Substitutions in a minibinder against Leuconostoc dihydrofolate reductase

The target was dihydrofolate reductase from Leuconostoc.

Target sequence: MKKIRMVWAEDSTHAIGKNGQLAWHLPDDLKLFKAETMNTLMVMGRTTWDTIGRPLPGRTSLVLTHQKDFKTPYDDVIIAHSVDEVLDYIEKETRDISIAGGAAIYHAFMPYATDLIVTRIDVTIAGDTFVDAIDLSQFKLVSATAHDKDDKHDYSFVVERYERQN

Starting binder sequence: QDFKSDIKIVGEKIEKIGDYIIRYPKLKLTSEKGNVKYQVLAMVYDKDGELIYFRPMLVKENSFN

Predicted complex (target, then binder):
């Protein structure tokens, strides 16, 4: 069965940044994000698309927007105008699906997410920038993989993998 | 939710970490009802200029000045 994945990283308080910047530099977390989103249909909002301005290599962008006349210069970007249209594209898609956000996209597609991949960074920062709270009550932790500090990582972290129950 | 109307880039921070460039545009989101939210998109570019990672970040209203 194809997977609909959400991938994110946070500290113990759901913080991800301070002063408008990421609070840590973890190269292996960037590699995880790339690995878990590569060769997927990547669902995002118009805000995210307008800001990145181009497709990520090896991934197909599906942009959800209420703007009926929205267009891009890229032939391989898919435009949808409702959650139901996105679900129709997902049904036809043979690759796994990644949910790329922002917040409204996470919220809209949380009921359909099958897998969560969460990097828990072993730090408590006085952060001012957060990921949205994710309700894990319908998910089961299925693995946790520890990564120690090293010469490229100032913090240890745990990669947790969740699957939707039922 | 509130993300159906106006989007404006109102600032940007940039940092260099090793061979990576990380850009942090700050976005002002104005709903049809006039509610304002701020979001930052963290965007990581590799040494060849390819965008390899991005992350939406929800900003508390007064935390990013």
């Amino acid at each position: 069965m194809k997977k609909i994945r959400m991938v994110w990283a946070e500290d113990s308080t759901h913080a991800i940044g301070k002063n408008g910047q990421l609070a840590w530099h973890l190269p292996d977390d960037l590699k995880l994000f790339k690995a878990e989103t590569m060769n997927t249909l990547m669902v995002m909002g118009r805000t995210t698309w307008d800001t990145i301005g181009r497709p990520l290599p090896g991934r197909t962008s599906l942009v959800l927007t209420h703007q009926k006349d929205f267009k891009t210069p890229y032939d391989d970007v898919i435009i949808a105008h409702s959650v139901d249209e996105v679900l129709d594209y997902i049904e036809k898609e043979t690759r796994d699906i990644s949910i790329a956000g922002g917040a409204a996209i996470y919220h809209a597609f949380m009921p359909y997410a099958t897998d969560l991949i969460v990097t828990r960074i072993d730090v408590t920062i006085a952060g001012d920038t957060f990921v949205d709270a994710i309700d894990l009550s319908q998910f089961k932790l299925v693995s946790a993989t520890a990564h120690d500090k090293d010469d490229k990582h100032d913090y240890s972290f745990v990669v947790e993998r969740y699957e939707r129950q039922n | 939710q509130d993300f159906k109307s106006d989007i404006k880039i109102v600032g940007e921070k940039i940092e260099k970490i090793g061979d990576y460039i990380i850009r942090y545009p700050k976005l002002k989101l104005t709903s049809e009802k006039g509610n304002v939210k701020y979001q930052v998109l963290a965007m990581v570019y590799d040494k060849d200029g390819e965008l390899i990672y991005f992350r939406p970040m929800l900003v508390k209203e007064n935390s990013f000045n």

Every structure and outcome described here was computed, and none was measured in the laboratory.

The first trial changed S to T at binder position 63, and the variant showed better predicted binding than the starting design. In its loop, S63 had packed against target D128 and hydrogen bonded to that residue's backbone. T63 only grazed D128, while binder E15 gained a hydrogen bond to target H25. The reduced local contact did not explain the improvement. This variant became the parent, the best design so far and the basis for the next substitutions.

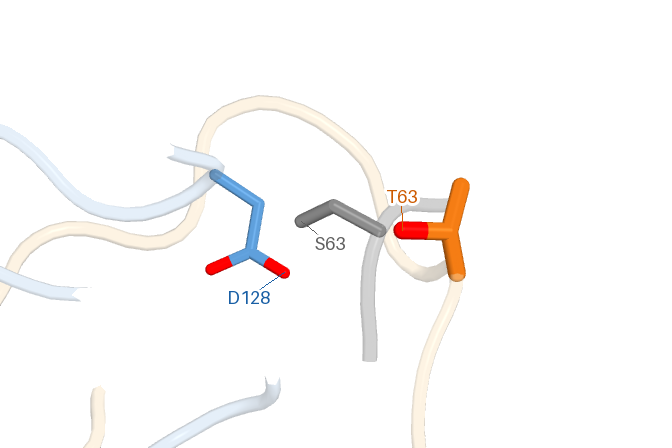
S to T at position 63 beside target D128, with the old side chain in gray, the new one in orange and the target in blue. Here and below, any dashes link polar atoms that lie close in one sampled model; the text follows the consensus of the predictions, so the two can differ.

Under F to Y at position 54 and L to M at position 58, both in the binder's fourth strand, predicted affinity fell sharply. F54 had sat among target F33, M42, T48, I52, L56 and A100, and L58 had formed a backbone hydrogen bond with target F130. The variant could not be placed reliably on the target. Burying a hydroxyl in such a nonpolar pocket may have been costly, although neither substitution was tested alone. The parent was kept.

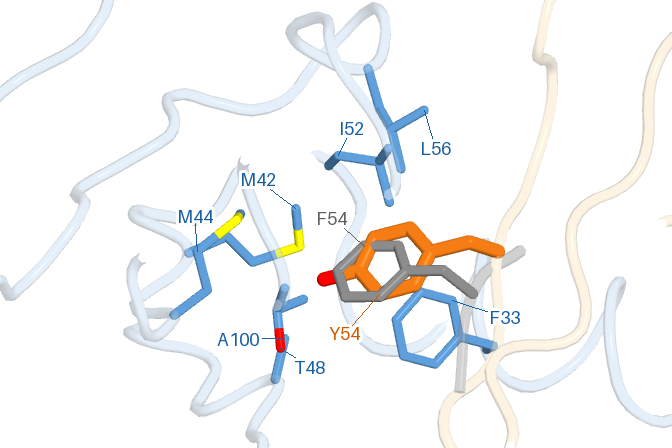
F to Y at position 54, with target F33, M42, I52 and L56.

Binding after L to F at position 27, L to K at position 41 and E to S at position 50 was predicted to be much weaker. Binder L27 and L41, on the second and third strands, had both rested on target T51, with L41 also reaching T48. Loop residue E50 had only brushed target R54 and P57. No dependable complex emerged, perhaps because added bulk and charge disturbed the leucine packing, and the variant was discarded.

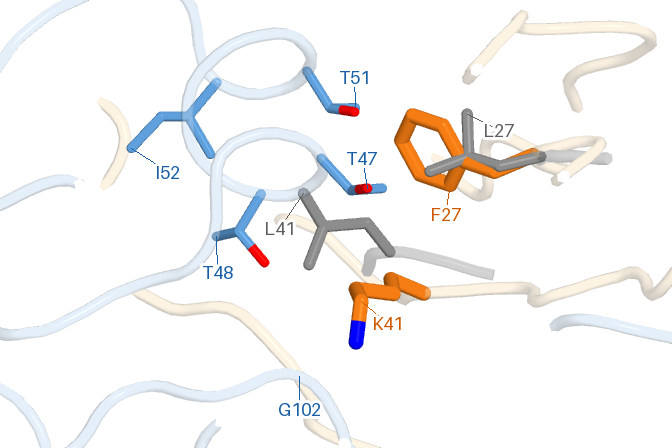
L to K at position 41 and L to F at position 27, laid onto the parent's pose near target T48 and T51.

The variant with Q to H at position 1, A to R at position 42 and M to K at position 43 showed poorer predicted binding and was set aside. Binder Q1 had scarcely met target H66, but in the third strand A42 had lain against target L22, and M43 against target T51 and I52. The new arrangement was uncertain. Two positive charges facing largely nonpolar surface were a plausible cause, since charged groups give up their water reluctantly.

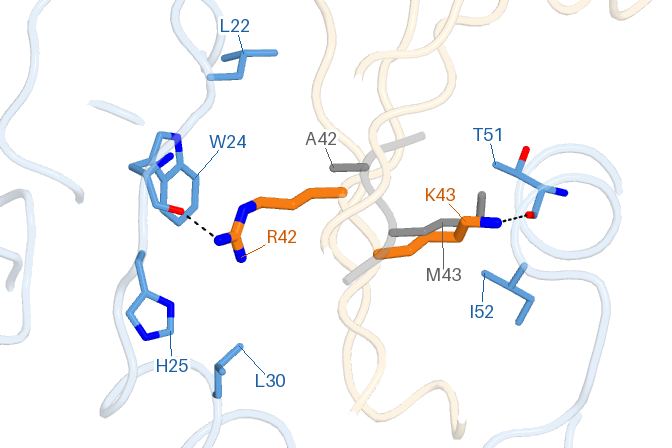
M to K at position 43 and A to R at position 42, with target L22, T51 and I52.

Under Y to T at position 24, modelled affinity dropped steeply, and the parent stood. From the second strand, Y24 had covered target Q21 and L22 and hydrogen bonded to the L22 backbone. Threonine also carries a hydroxyl, but was probably too short to deliver it to the same place. Although the variant's contacts were unresolved, this single substitution showed how much the prediction depended on the tyrosine.

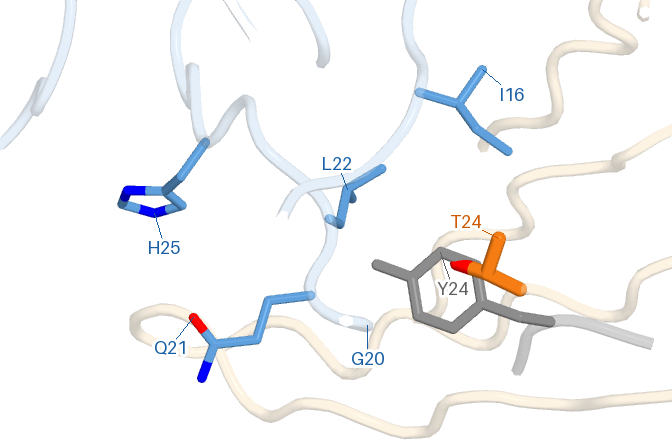
Y to T at position 24, with target G20, Q21 and L22.

Binding after I to M at position 17, E to N at position 50 and Y to F at position 53 was computed to be far weaker. In the parent, I17 on the first strand had contacted target H25, Y53 on the fourth had contacted target L30 and F33, and E50 had lain at the interface's edge. The variant had no trustworthy placement and was dropped. Each change looked conservative, yet together they removed a branched side chain, a charge and a hydroxyl, any of which could have mattered.

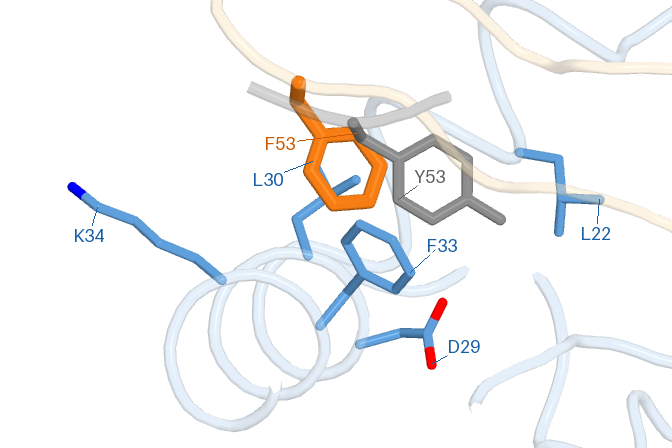
Y to F at position 53, with target L22, D29, L30 and F33.

The variant carrying Y to H at position 24 and Q to T at position 39 showed much poorer predicted binding and was not kept. Binder Q39, in the third strand, had made only glancing contact with target T47, G102 and A103. No reliable structure was obtained, but the earlier threonine result pointed toward position 24, where histidine's smaller ring may have fallen short of the target L22 backbone.

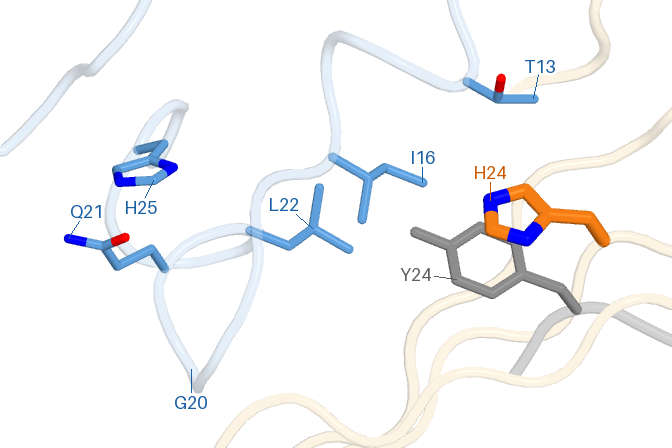
Y to H at position 24, with target G20, Q21, L22 and H25.

Under Y to M at position 24 alone, predicted affinity went down, though less than with threonine, and the parent was retained. The binding geometry was unclear. A long, flexible methionine might have preserved some packing on target Q21 and L22, but it had no hydroxyl to donate the tyrosine's hydrogen bond.

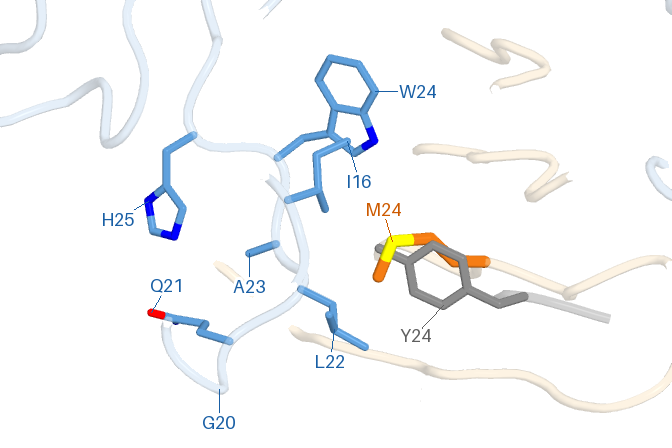
Y to M at position 24, with target Q21, L22 and H25.

Binding after F to K at position 54 and M to N at position 57 was expected to be much weaker. Binder F54 had occupied the nonpolar pocket, and M57, farther along the fourth strand, had touched target I16, Q21, L22 and T129. The variant found no convincing position and was rejected. Exchanging two hydrophobic side chains for a charged one and a polar one probably undermined this strand's packing.

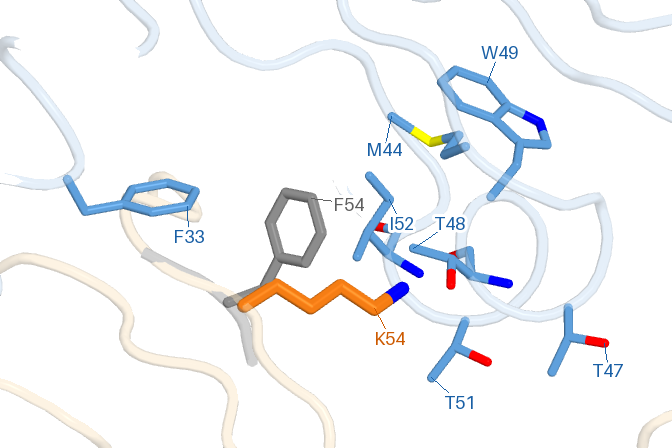
F to K at position 54, laid onto the parent's pose near target F33, M44, T48 and I52.

The variant with only E to Q at position 50 showed poorer predicted binding, so the glutamate stayed. Binder E50 had made such slight contact with target R54 and P57 that packing did not explain the loss, and the new complex was too uncertain to interpret. Because glutamine is similar in size but neutral, attraction to nearby positive target residues may have contributed.

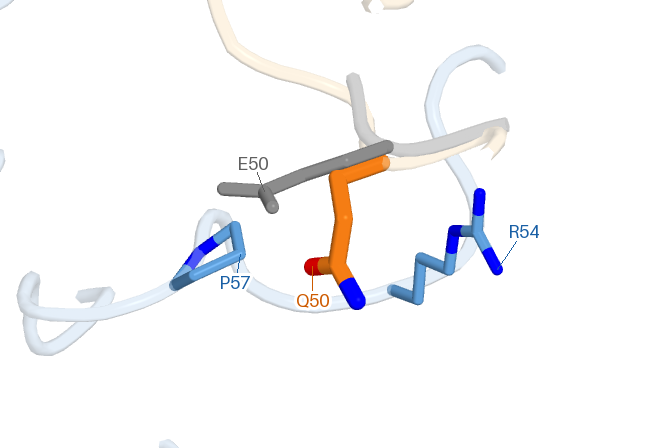
E to Q at position 50, with target R54 and P57.

Under I to Y at position 22 and E to N at position 61, predicted affinity rose greatly. In the second strand, binder I22 had hardly reached target H25, whereas Y22 packed against target L22 and H25 and hydrogen bonded to the histidine. Loop position 61 lost its faint contact with target D128. Binder Y20 gained packing on target H25 and P27, and binder E50 formed a salt bridge with target K34. In exchange, binder K13 and E15 lost hydrogen bonds to target N19 and H25, and binder Y24 lost packing on target L22. The new tyrosine's reach seemed the likelier cause, though it was not isolated. Both substitutions entered the parent.

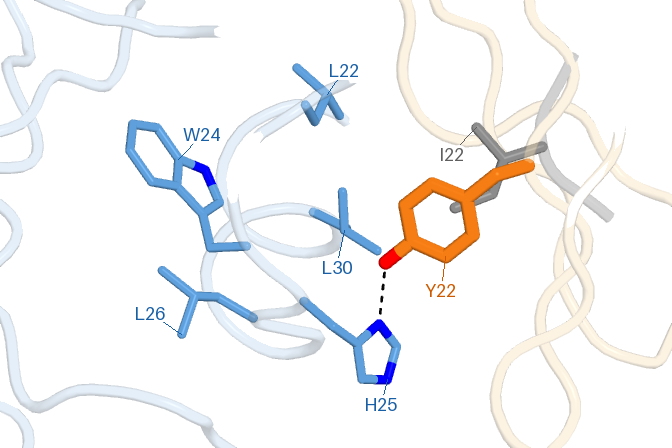
I to Y at position 22, with target L22, H25 and L30.

Binding after I to E at position 17 was predicted to be far weaker than that of this new parent, which was kept. Binder I17 had leaned on target H25, now also contacted by binder Y20 and Y22. The variant gave no credible complex. A carboxylate may have been poorly tolerated in this cluster, and glutamate also favors strands less than isoleucine does.

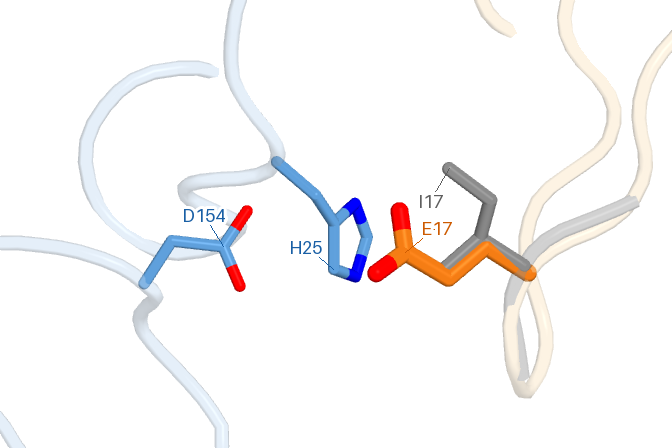
I to E at position 17, laid onto the parent's pose near target H25 and D154.

The variant combining Y to L at position 24 with V to Y at position 40 showed far poorer predicted binding and was abandoned. L24 touched target L22 but lacked the hydrogen bond to its backbone and the packing on Q21. Position 40, in the third strand, traded target G20 for F130. The binder shifted, gaining a salt bridge from its K26 to target D128 but losing contacts with target P27, R46 and T47. The loss of Y24 fitted earlier results, although the bulk of Y40 could also have forced the shift.

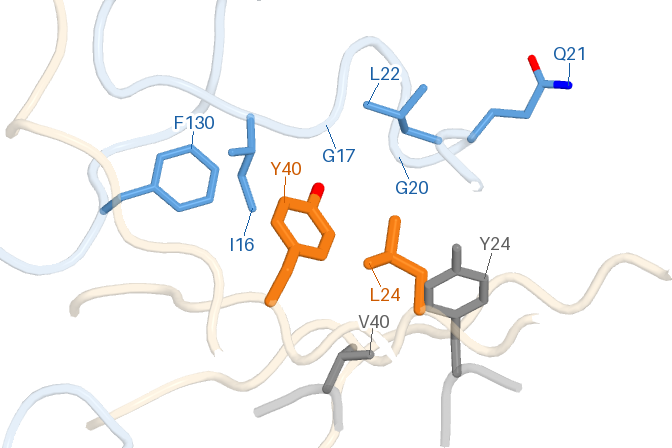
Y to L at position 24 and V to Y at position 40, with target G20, Q21, L22 and F130.

Under K to L at position 13, Y to T at position 20 and L to Q at position 51, computed affinity fell heavily, leaving the parent in place. Binder K13, in the first strand, had only skimmed target Q21. However, Y20 in the second strand had spanned target H25, P27 and L30, and loop residue L51 had met target I52 and L56. Shrinking one and making the other polar probably weakened both patches, though no reliable model was available to check this.

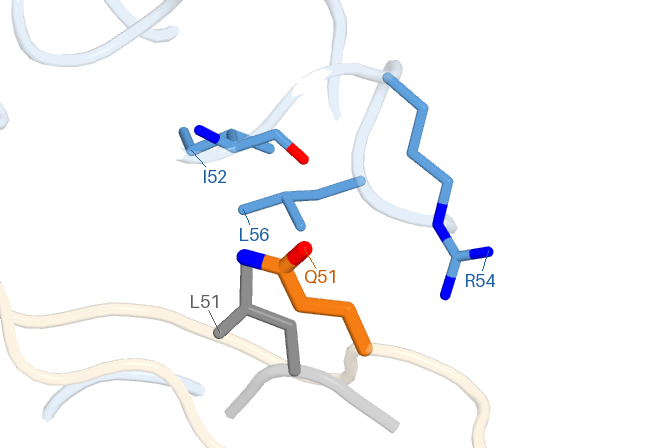
L to Q at position 51, with target I52, R54 and L56.

Binding after F to D at position 54 alone was modelled as much weaker, and the phenylalanine was retained. The variant's placement was unresolved, but aspartate would have left the pocket around target F33, M42 and I52 underfilled while burying a charge. Together with the tyrosine and lysine variants, this suggested a site suited to a large, wholly nonpolar side chain.

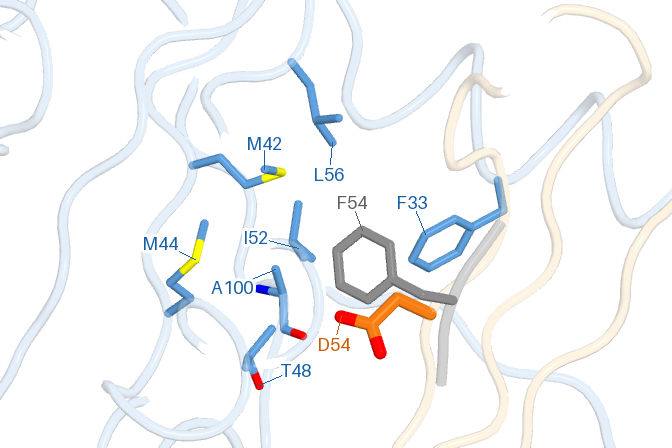
F to D at position 54, with target F33, M42, I52 and L56.

The variant with K to D at position 4, P to A at position 56 and L to P at position 58 showed better predicted binding. Loop residue K4 had held no steady contact, whereas D4 formed a salt bridge with target R46 and hydrogen bonds with target R46, T65 and H66. The neighboring binder F3 gained backbone hydrogen bonds to target R46 and T47. In the fourth strand, A56 gave up the proline's packing on target G101 and G102, while the P58 backbone hydrogen bonded to target T129. Some packing on target R46, T47 and T51 was lost elsewhere. Reversing the charge beside an arginine plausibly anchored the loop, but all three substitutions were made together, and all passed into the parent.

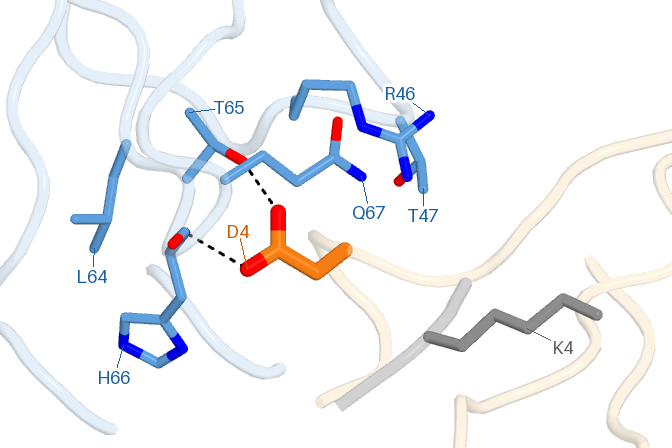
K to D at position 4, with the old binder laid onto the new pose near target R46, T65 and H66.

Under D to T at position 4, L to F at position 51 and F to I at position 64, all in binder loops, predicted affinity went down. T4 kept none of the aspartate's contacts, and binder F3 lost its backbone pairing with target R46 and T47. F51 met target I52 and L56 as leucine had, while I64 gave up packing on target G20 and Q21. The result supported a role for D4, although the loss at position 64 could have contributed. The parent was unchanged.

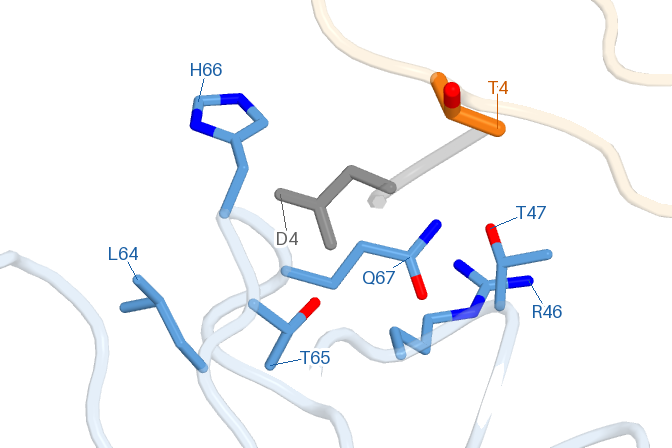
D to T at position 4, with target R46, T47, T65 and H66.

Binding after Y to I at position 22 and R to F at position 55 was predicted to be weaker, and neither substitution was kept. Binder I22 contacted target L30 in place of L22 and H25, losing the hydrogen bond, and binder Y20 also left H25. In the fourth strand, F55 kept the arginine's contact with target I16 but exchanged Y106 for L22. New backbone hydrogen bonds from the binder's N-terminal loop to target T47 apparently did not compensate. This agreed with a role for Y22, again without isolating it.

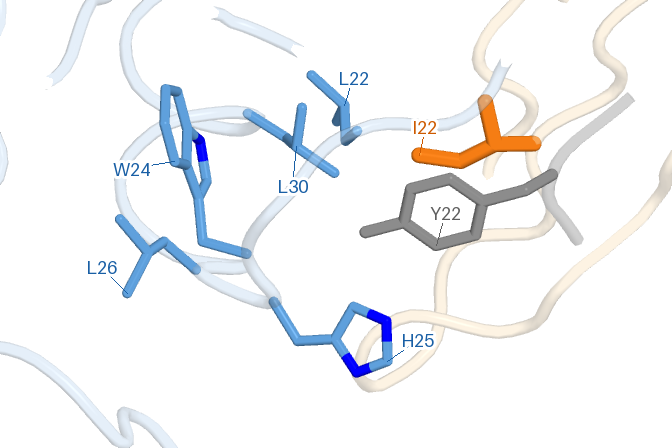
Y to I at position 22, with target L22, H25 and L30.

The best design overall came from the sixteenth trial and was predicted to bind far better than the start. It carried K to D at position 4, I to Y at 22, P to A at 56, L to P at 58, E to N at 61 and S to T at 63.

Final binder sequence: QDFDSDIKIVGEKIEKIGDYIYRYPKLKLTSEKGNVKYQVLAMVYDKDGELIYFRAMPVKNNTFN

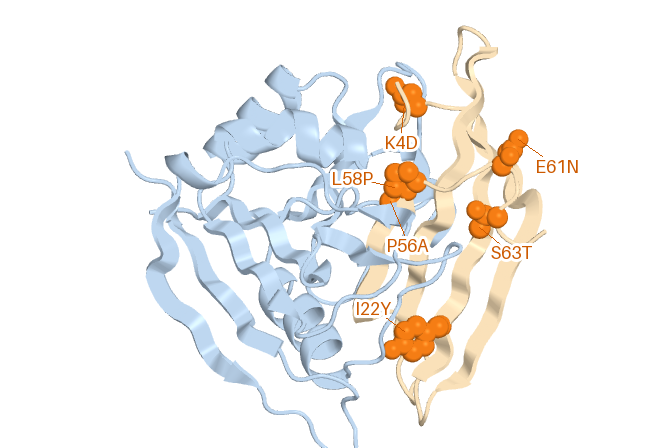
The whole final complex, with the target in pale blue, the binder in pale orange and side chains that differ from the start as orange spheres.

Against this target, the predictions favored nonpolar packing supported by well-placed polar groups. Single substitutions gave the clearest case for binder F54 in the hydrophobic pocket, Y24 reaching the target L22 backbone, a nonpolar I17 on target H25, and an acidic E50, which finally paired with target K34 and R59. Combined substitutions suggested tyrosines at binder positions 20 and 22 around target H25, an aspartate at 4 beside target R46, and nonpolar side chains at 27, 41 to 43, 51 and 57. The predictions disfavored putting charged or polar groups on those nonpolar patches, replacing Y24 with side chains lacking its long reach and hydroxyl, and removing negative charges that faced the target's basic residues.